Engineer: The target is the Clostridium copper homeostasis protein CutC homolog, possibly just one domain of it: MTIFEACVGNYNEAVLAAEKGANRIELCDNLMEDGTTPSYGTIKKTVEKLDIPVRVIIRPRGGNFTYTKEELEIMKYDVQLCKDLGDHGVVIGAIKDAKLDKEII

The starting design is a 72-residue minibinder: MYEARLSDGRVITLRLDLDDGDLVVTFYEAEDGSRIRWTAEGPHRDRDDALRKARDALSKMNGGQEVEIVEV

How does it sit?

Analyst: All the structures and binding outcomes here are computed, and none is measured. The binder's fourth strand pairs with a target strand, with backbone hydrogen bonds from binder Arg37, Thr39 and Glu41 to target Cys7, Glu5 and Ile3, respectively. Binder Trp38 lies against target Ala6, Ala17, Lys20 and Ala22, while binder Ala40 and Ala57 meet target Phe4. Along a target helix, binder Ser34 and Ile36 touch Glu13, and binder Glu29 and Glu31 form salt bridges with Lys20. Each step mutates the template, meaning the best design so far, and is compared with it.

Engineer: Start with M61Q, in the binder's helix, where Met61 only grazes target Lys20.

Analyst: Predicted binding is about the same, so the template stays. Gln61 rests more fully against Lys20, while binder Lys53 loses its packing with target Thr2. Either long side chain seems acceptable here.

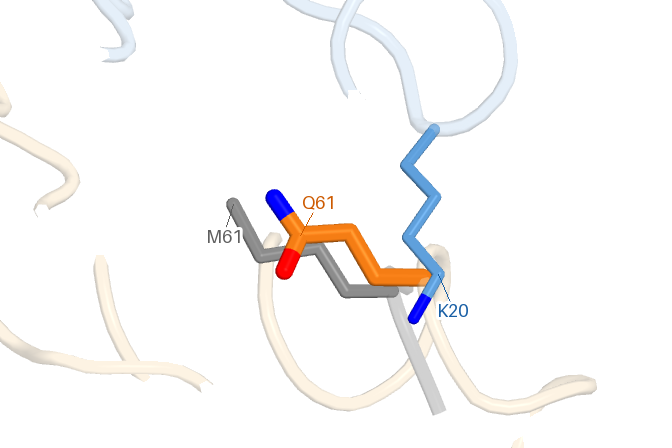
M61Q beside target Lys20, with the old side chain gray, the new one orange and target residues blue. Each close-up shows one of several predicted models, with close polar atoms joined by dashes; the text follows the consensus of the predictions, so the two can differ.

Engineer: What about R37I? Arg37, on the pairing strand, has a backbone bond and packing with target Cys7, plus a salt bridge to target Glu26.

Analyst: It leaves predicted binding essentially unchanged and is not adopted. Ile37 retains only the backbone bond, and binder Lys53 again loses its packing with target Thr2. The salt bridge may be dispensable, or isoleucine's preference for strands may offset its loss.

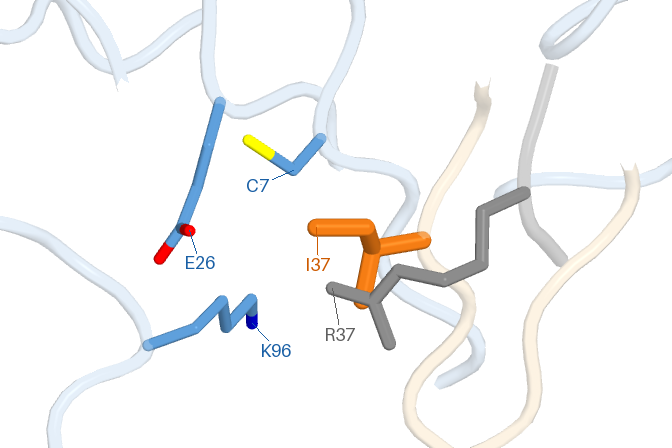
R37I with target Cys7, Glu26 and Lys96.

Engineer: Next come I36L, R37I, T39P and G42A together. Ile36 touches target Val8 and Glu13, Arg37 and Thr39 pair with the target strand, and loop residue Gly42 brushes target Met1 and Thr2.

Analyst: The combination is predicted to weaken binding and is dropped. The variant has no reliable placement, so its contacts are unknown. Proline is a plausible culprit because it lacks the backbone NH used in strand pairing, but this step does not isolate it.

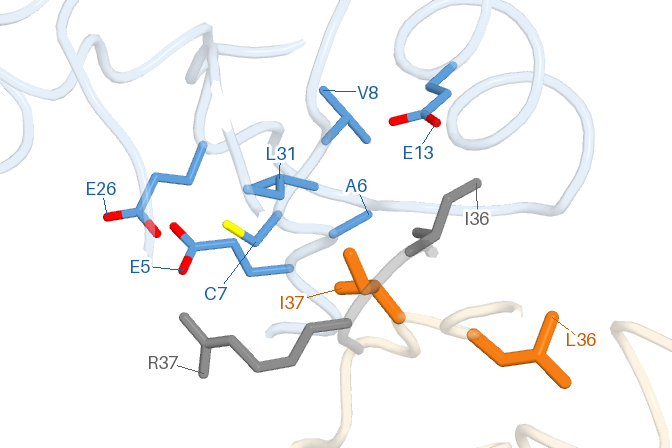
R37I and I36L laid onto the earlier design's pose, near target Cys7, Val8, Glu13 and Glu26.

Engineer: And H44F? His44 sits in the loop after the pairing strand, in faint contact with target Thr2.

Analyst: This is predicted to strengthen binding, and Phe44 joins the template. Its ring lies against Thr2, while binder Lys53 gives up its hydrogen bond and packing there. Binder Ile36 also gains contact with target Ala6. A less polar ring probably suits the threonine's methyl group better.

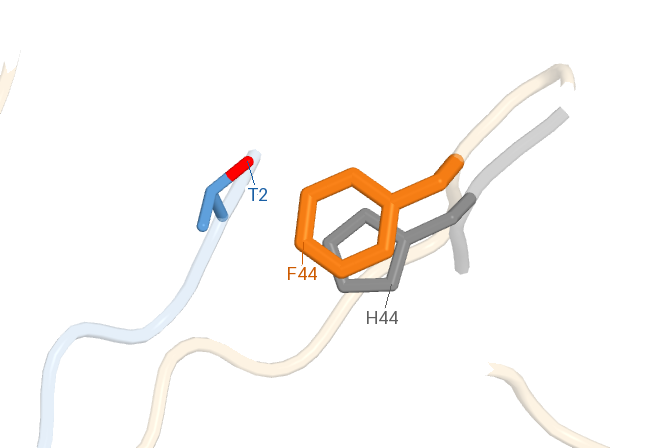
H44F beside target Thr2.

Engineer: Back at position 37, arginine still contacts target Cys7 and Glu26. What does R37N do?

Analyst: It weakens predicted binding, so arginine stays. Asn37 keeps the backbone bond but loses the packing and salt bridge, and binder Ile36 leaves target Ala6. Isoleucine loses the same position 37 contacts without penalty on the earlier template, so asparagine's poorer fit to strands may be the difference.

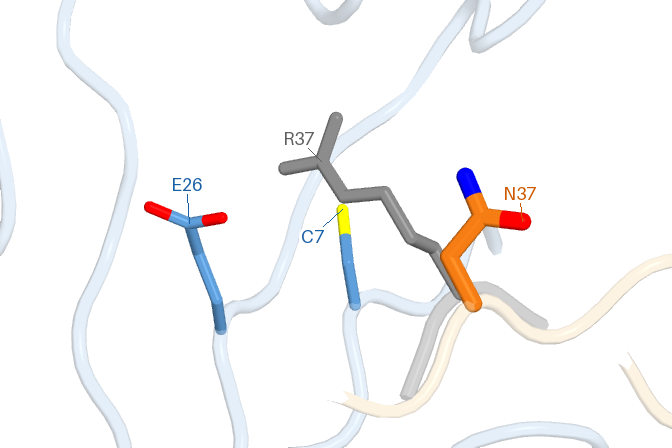
R37N with target Cys7 and Glu26.

Engineer: Now take E29D, I36F, T39I and E41Y. Glu29 bridges to target Lys20, and Ile36 touches target Ala6, Val8, Glu13 and Leu16. Thr39 and Glu41 pair with the target strand, with Glu41 also bridging to target Arg24 while close to the like-charged Glu5.

Analyst: Together they are predicted to weaken binding greatly, and the template stands. No trustworthy pose emerges. Phenylalanine might crowd position 36, and tyrosine cannot supply the charge that complements Arg24, but the blame cannot be assigned to one mutation.

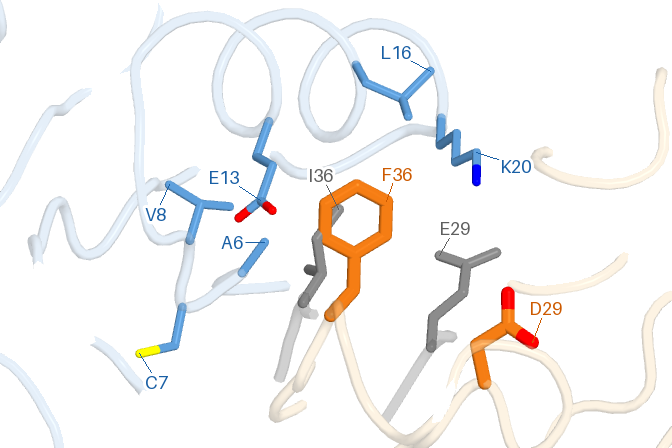
I36F and E29D near target Ala6, Val8, Glu13, Leu16 and Lys20.

Engineer: How about G42Y alone? Gly42, just past the pairing strand, lightly touches target Met1, Thr2 and Ile3.

Analyst: Predicted binding weakens sharply, so glycine remains. This variant cannot be placed with confidence either. The loop may need a backbone shape that favors glycine, or may have no room for a large ring.

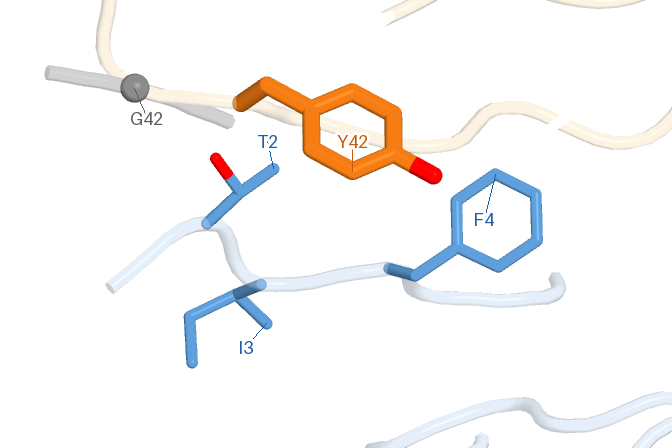
G42Y laid onto the earlier design's pose, with target Thr2, Ile3 and Phe4.

Engineer: At the strand's other end, Ser34 currently rests against target Glu13. What happens with S34H?

Analyst: The mutation is predicted to strengthen binding and is carried forward. His34 hydrogen-bonds to Glu13 and lies against both it and target Leu16. Histidine offers polar nitrogens and a flat face, which likely suits neighboring acidic and hydrophobic residues on the target helix.

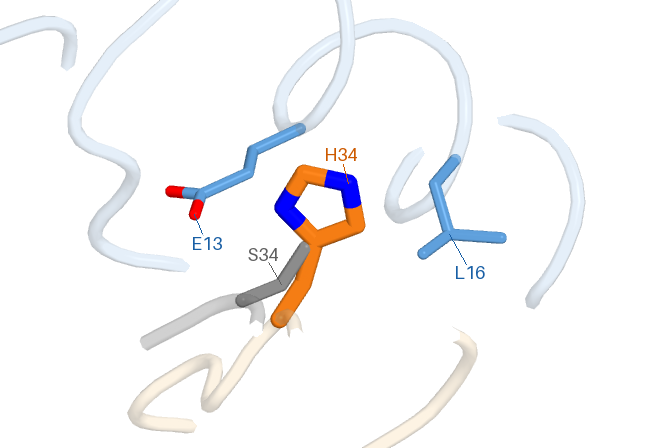
S34H with target Glu13 and Leu16.

Engineer: A54V is in the binder's helix, where Ala54 makes no consistent target contact. How does it fare?

Analyst: It strengthens predicted binding, giving a new template. Val54 reaches target Phe4, and binder Phe27 now touches that ring too. The larger hydrophobic side chain probably fills space around Phe4 that alanine leaves open.

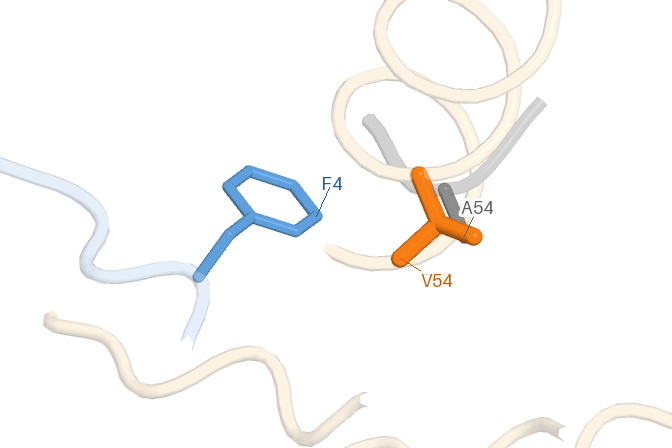
A54V beside target Phe4.

Engineer: Then consider F27M, on the third strand, where Phe27 has that contact with target Phe4.

Analyst: It is predicted to weaken binding substantially and is rejected. Met27 still touches Phe4. Elsewhere, binder Met61 loses its packing with target Lys20, binder Arg10 brings a like charge near that lysine, and binder Arg35 gains a backbone hydrogen bond to target Glu13. These shifts do not clearly explain so large a loss. Perhaps the aromatic ring supports the binder's own core.

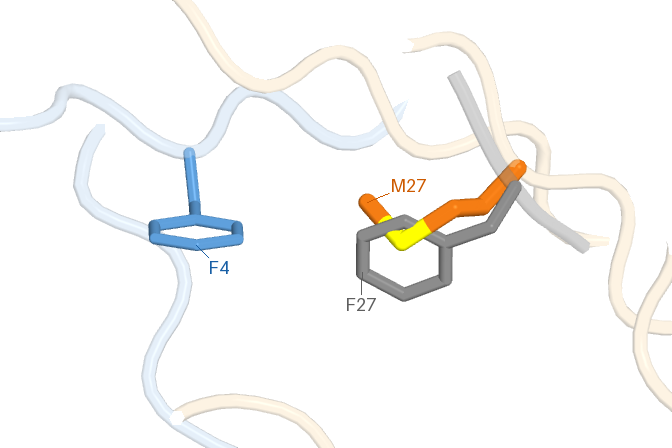
F27M beside target Phe4.

Engineer: What of K60R? Lys60 is on the binder's helix, without a lasting target contact.

Analyst: Predicted binding holds level, and lysine stays. Arg60 only skims target Phe4, so exchanging these positive side chains seems to add little.

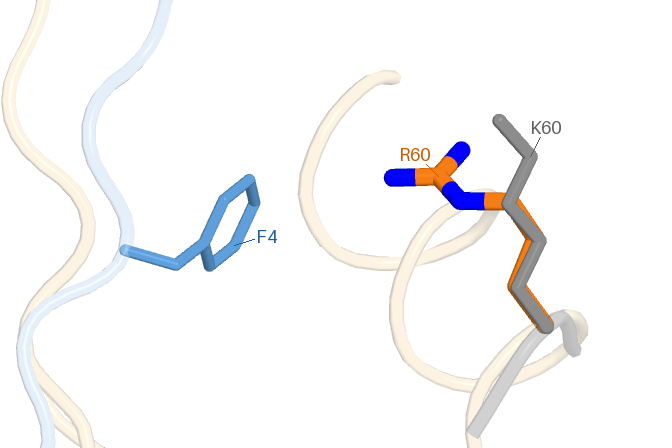
K60R near target Phe4.

Engineer: And E29D by itself? Glu29, on the third strand, forms a salt bridge with target Lys20.

Analyst: No real change in binding is predicted, and the template is retained. Asp29 makes the same bridge, suggesting that the flexible lysine can accommodate a shorter acid.

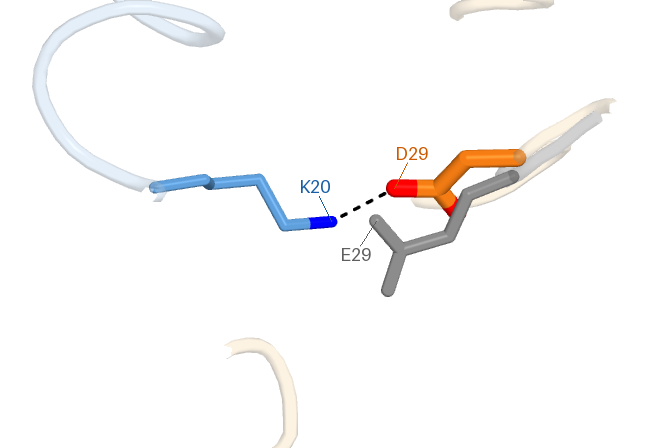
E29D with target Lys20.

Engineer: Nearby Glu31 also bridges to target Lys20. What does E31D do?

Analyst: Expected binding is again about equal, so it is not adopted. Asp31 preserves the salt bridge, and either acid appears long enough.

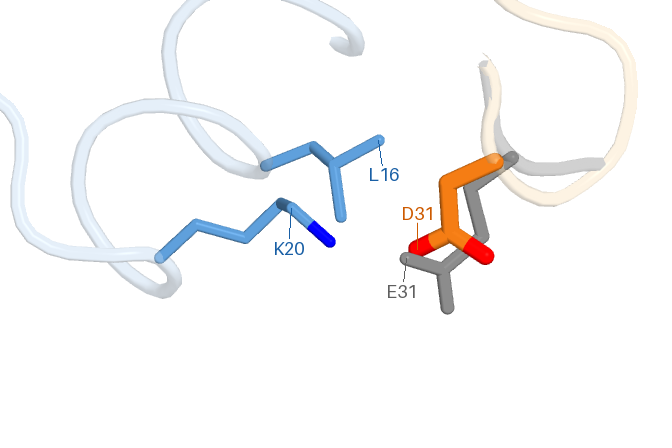
E31D with target Leu16 and Lys20.

Engineer: R47E reverses a charge in the binder's helix, where Arg47 has no regular target partner.

Analyst: The prediction shows little difference in binding, and arginine remains. Glu47 finds no partner either, so this charge probably lies too far from the target to matter.

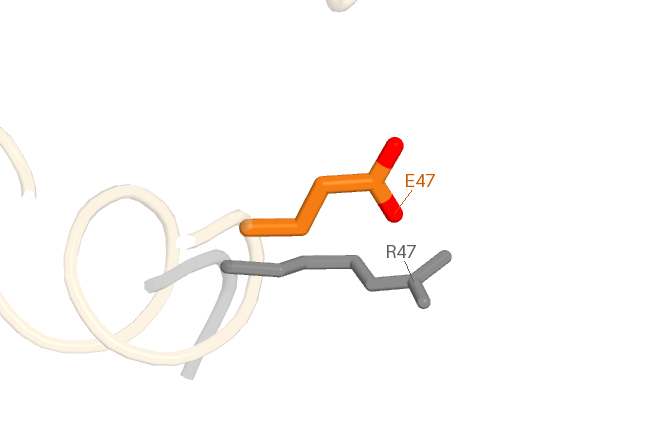
R47E, with no target residue close enough to draw.

Engineer: How about V72A? Val72 is the binder's C-terminal residue and has no stable contact with the target.

Analyst: It is neutral for predicted binding and is left out. Ala72 is also off the interface, so trimming the side chain presumably removes nothing the target uses.

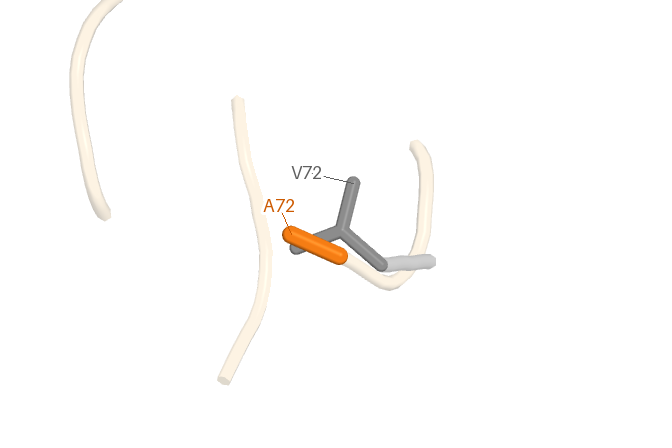
V72A, with no target residue in range.

Engineer: A40V returns to the pairing strand, where Ala40 touches target Phe4.

Analyst: Modelled binding is much the same, so alanine stays. Val40 touches Phe4, but binder Phe27 no longer does. Extra bulk here may simply redistribute the packing around that ring.

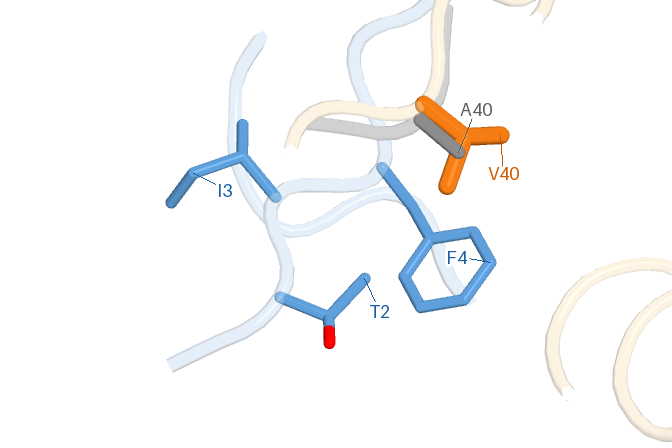
A40V with target Thr2, Ile3 and Phe4.

Engineer: And I69V, on the fifth strand? Ile69 has no persistent target contact.

Analyst: Binding is predicted to stay roughly as it is, and the template is unchanged. Val69 makes no such contact either, and the binder apparently tolerates the smaller side chain.

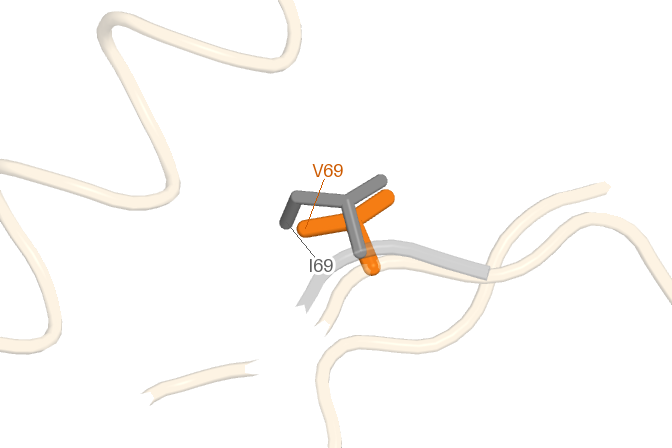
I69V, with no target residue near enough to show.

Engineer: Now combine E29D, A30E, E31D and N62H. On the third strand, Glu29 and Glu31 bridge to target Lys20, while Ala30 has no settled contact. Loop residue Asn62 grazes the same lysine.

Analyst: This set is predicted to strengthen binding, and all four mutations enter the template. Both aspartates keep their bridges, Glu30 stays off the interface, and His62 still only grazes Lys20. Binder Ile36 trades target Leu16 for Glu13, and binder Phe27 loses contact with target Phe4. The contacts do not explain the gain. E29D and E31D are each neutral alone, so it could come from A30E, N62H or a joint effect.

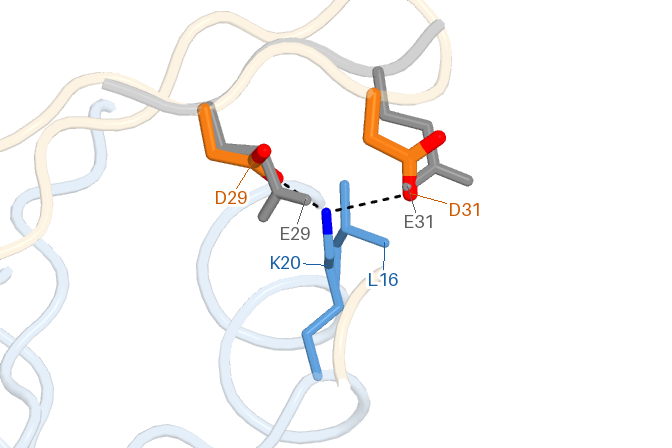
E31D and E29D with target Leu16 and Lys20.

Engineer: What about D29N, which removes the charge from Asp29, a salt-bridge partner of target Lys20?

Analyst: Predicted binding hardly moves, and aspartate stays. Asn29 has no sustained target contact. Binder Trp38 gains contact with target Gly21, and binder Met61 exchanges its packing with Lys20 for a backbone hydrogen bond. Those changes, or the remaining binder Asp31, may cover for the missing bridge.

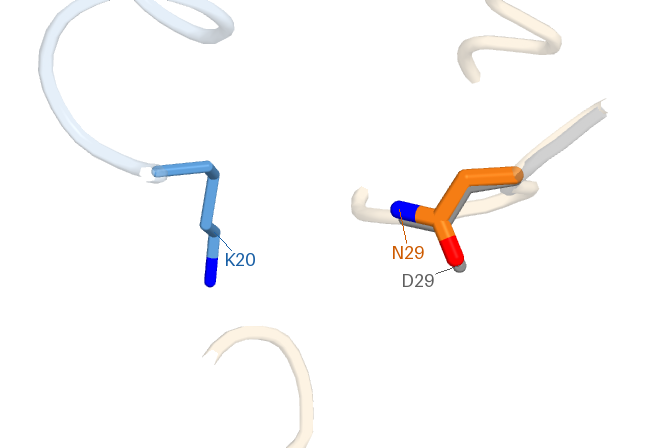
D29N near target Lys20.

Engineer: Which design comes out best overall?

Analyst: The one carrying E29D, A30E, E31D, S34H, H44F, A54V and N62H. Together these are predicted to strengthen binding greatly over the start, and the interface is modelled with confidence. Its sequence is: MYEARLSDGRVITLRLDLDDGDLVVTFYDEDDGHRIRWTAEGPFRDRDDALRKVRDALSKMHGGQEVEIVEV

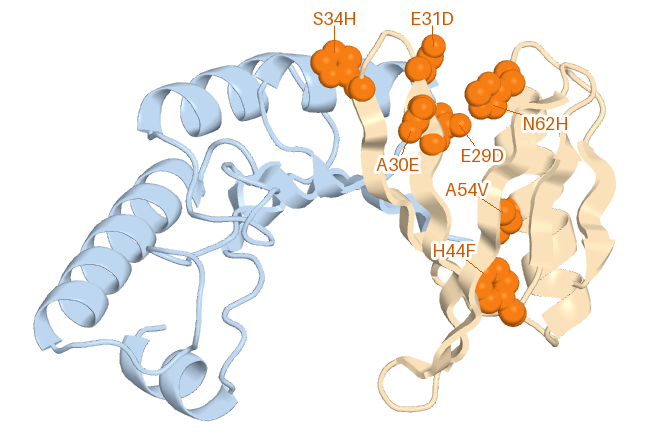
The final complex, with the target pale blue, the binder pale orange and side chains that differ from the start as orange spheres.

Engineer: So what does this target want from a binder?

Analyst: The predictions favor a strand that pairs through binder positions 37, 39 and 41 with target Cys7, Glu5 and Ile3. Position 37 seems to need a side chain comfortable in a strand, such as arginine or isoleucine, more than it needs a salt bridge. Hydrophobic binder Ile36 and Trp38 cover the surface between the target's strand and helix, and binder Glu41 complements target Arg24.

Around target Phe4, they favor compact hydrophobic residues at binder positions 40, 54 and 57, with valine preferred over alanine at 54. Rings help at both ends of the pairing strand: binder His34 against target Glu13 and Leu16, and binder Phe44 against target Thr2. Acids of either length at binder positions 29 and 31 suit target Lys20, though the charge at 29 appears optional.

In the binder, the predictions argue against asparagine at 37, tyrosine in place of Gly42 and methionine in place of Phe27. Proline in the pairing strand and aromatic rings at 36 and 41 also deserve caution, although that evidence comes only from combined mutations.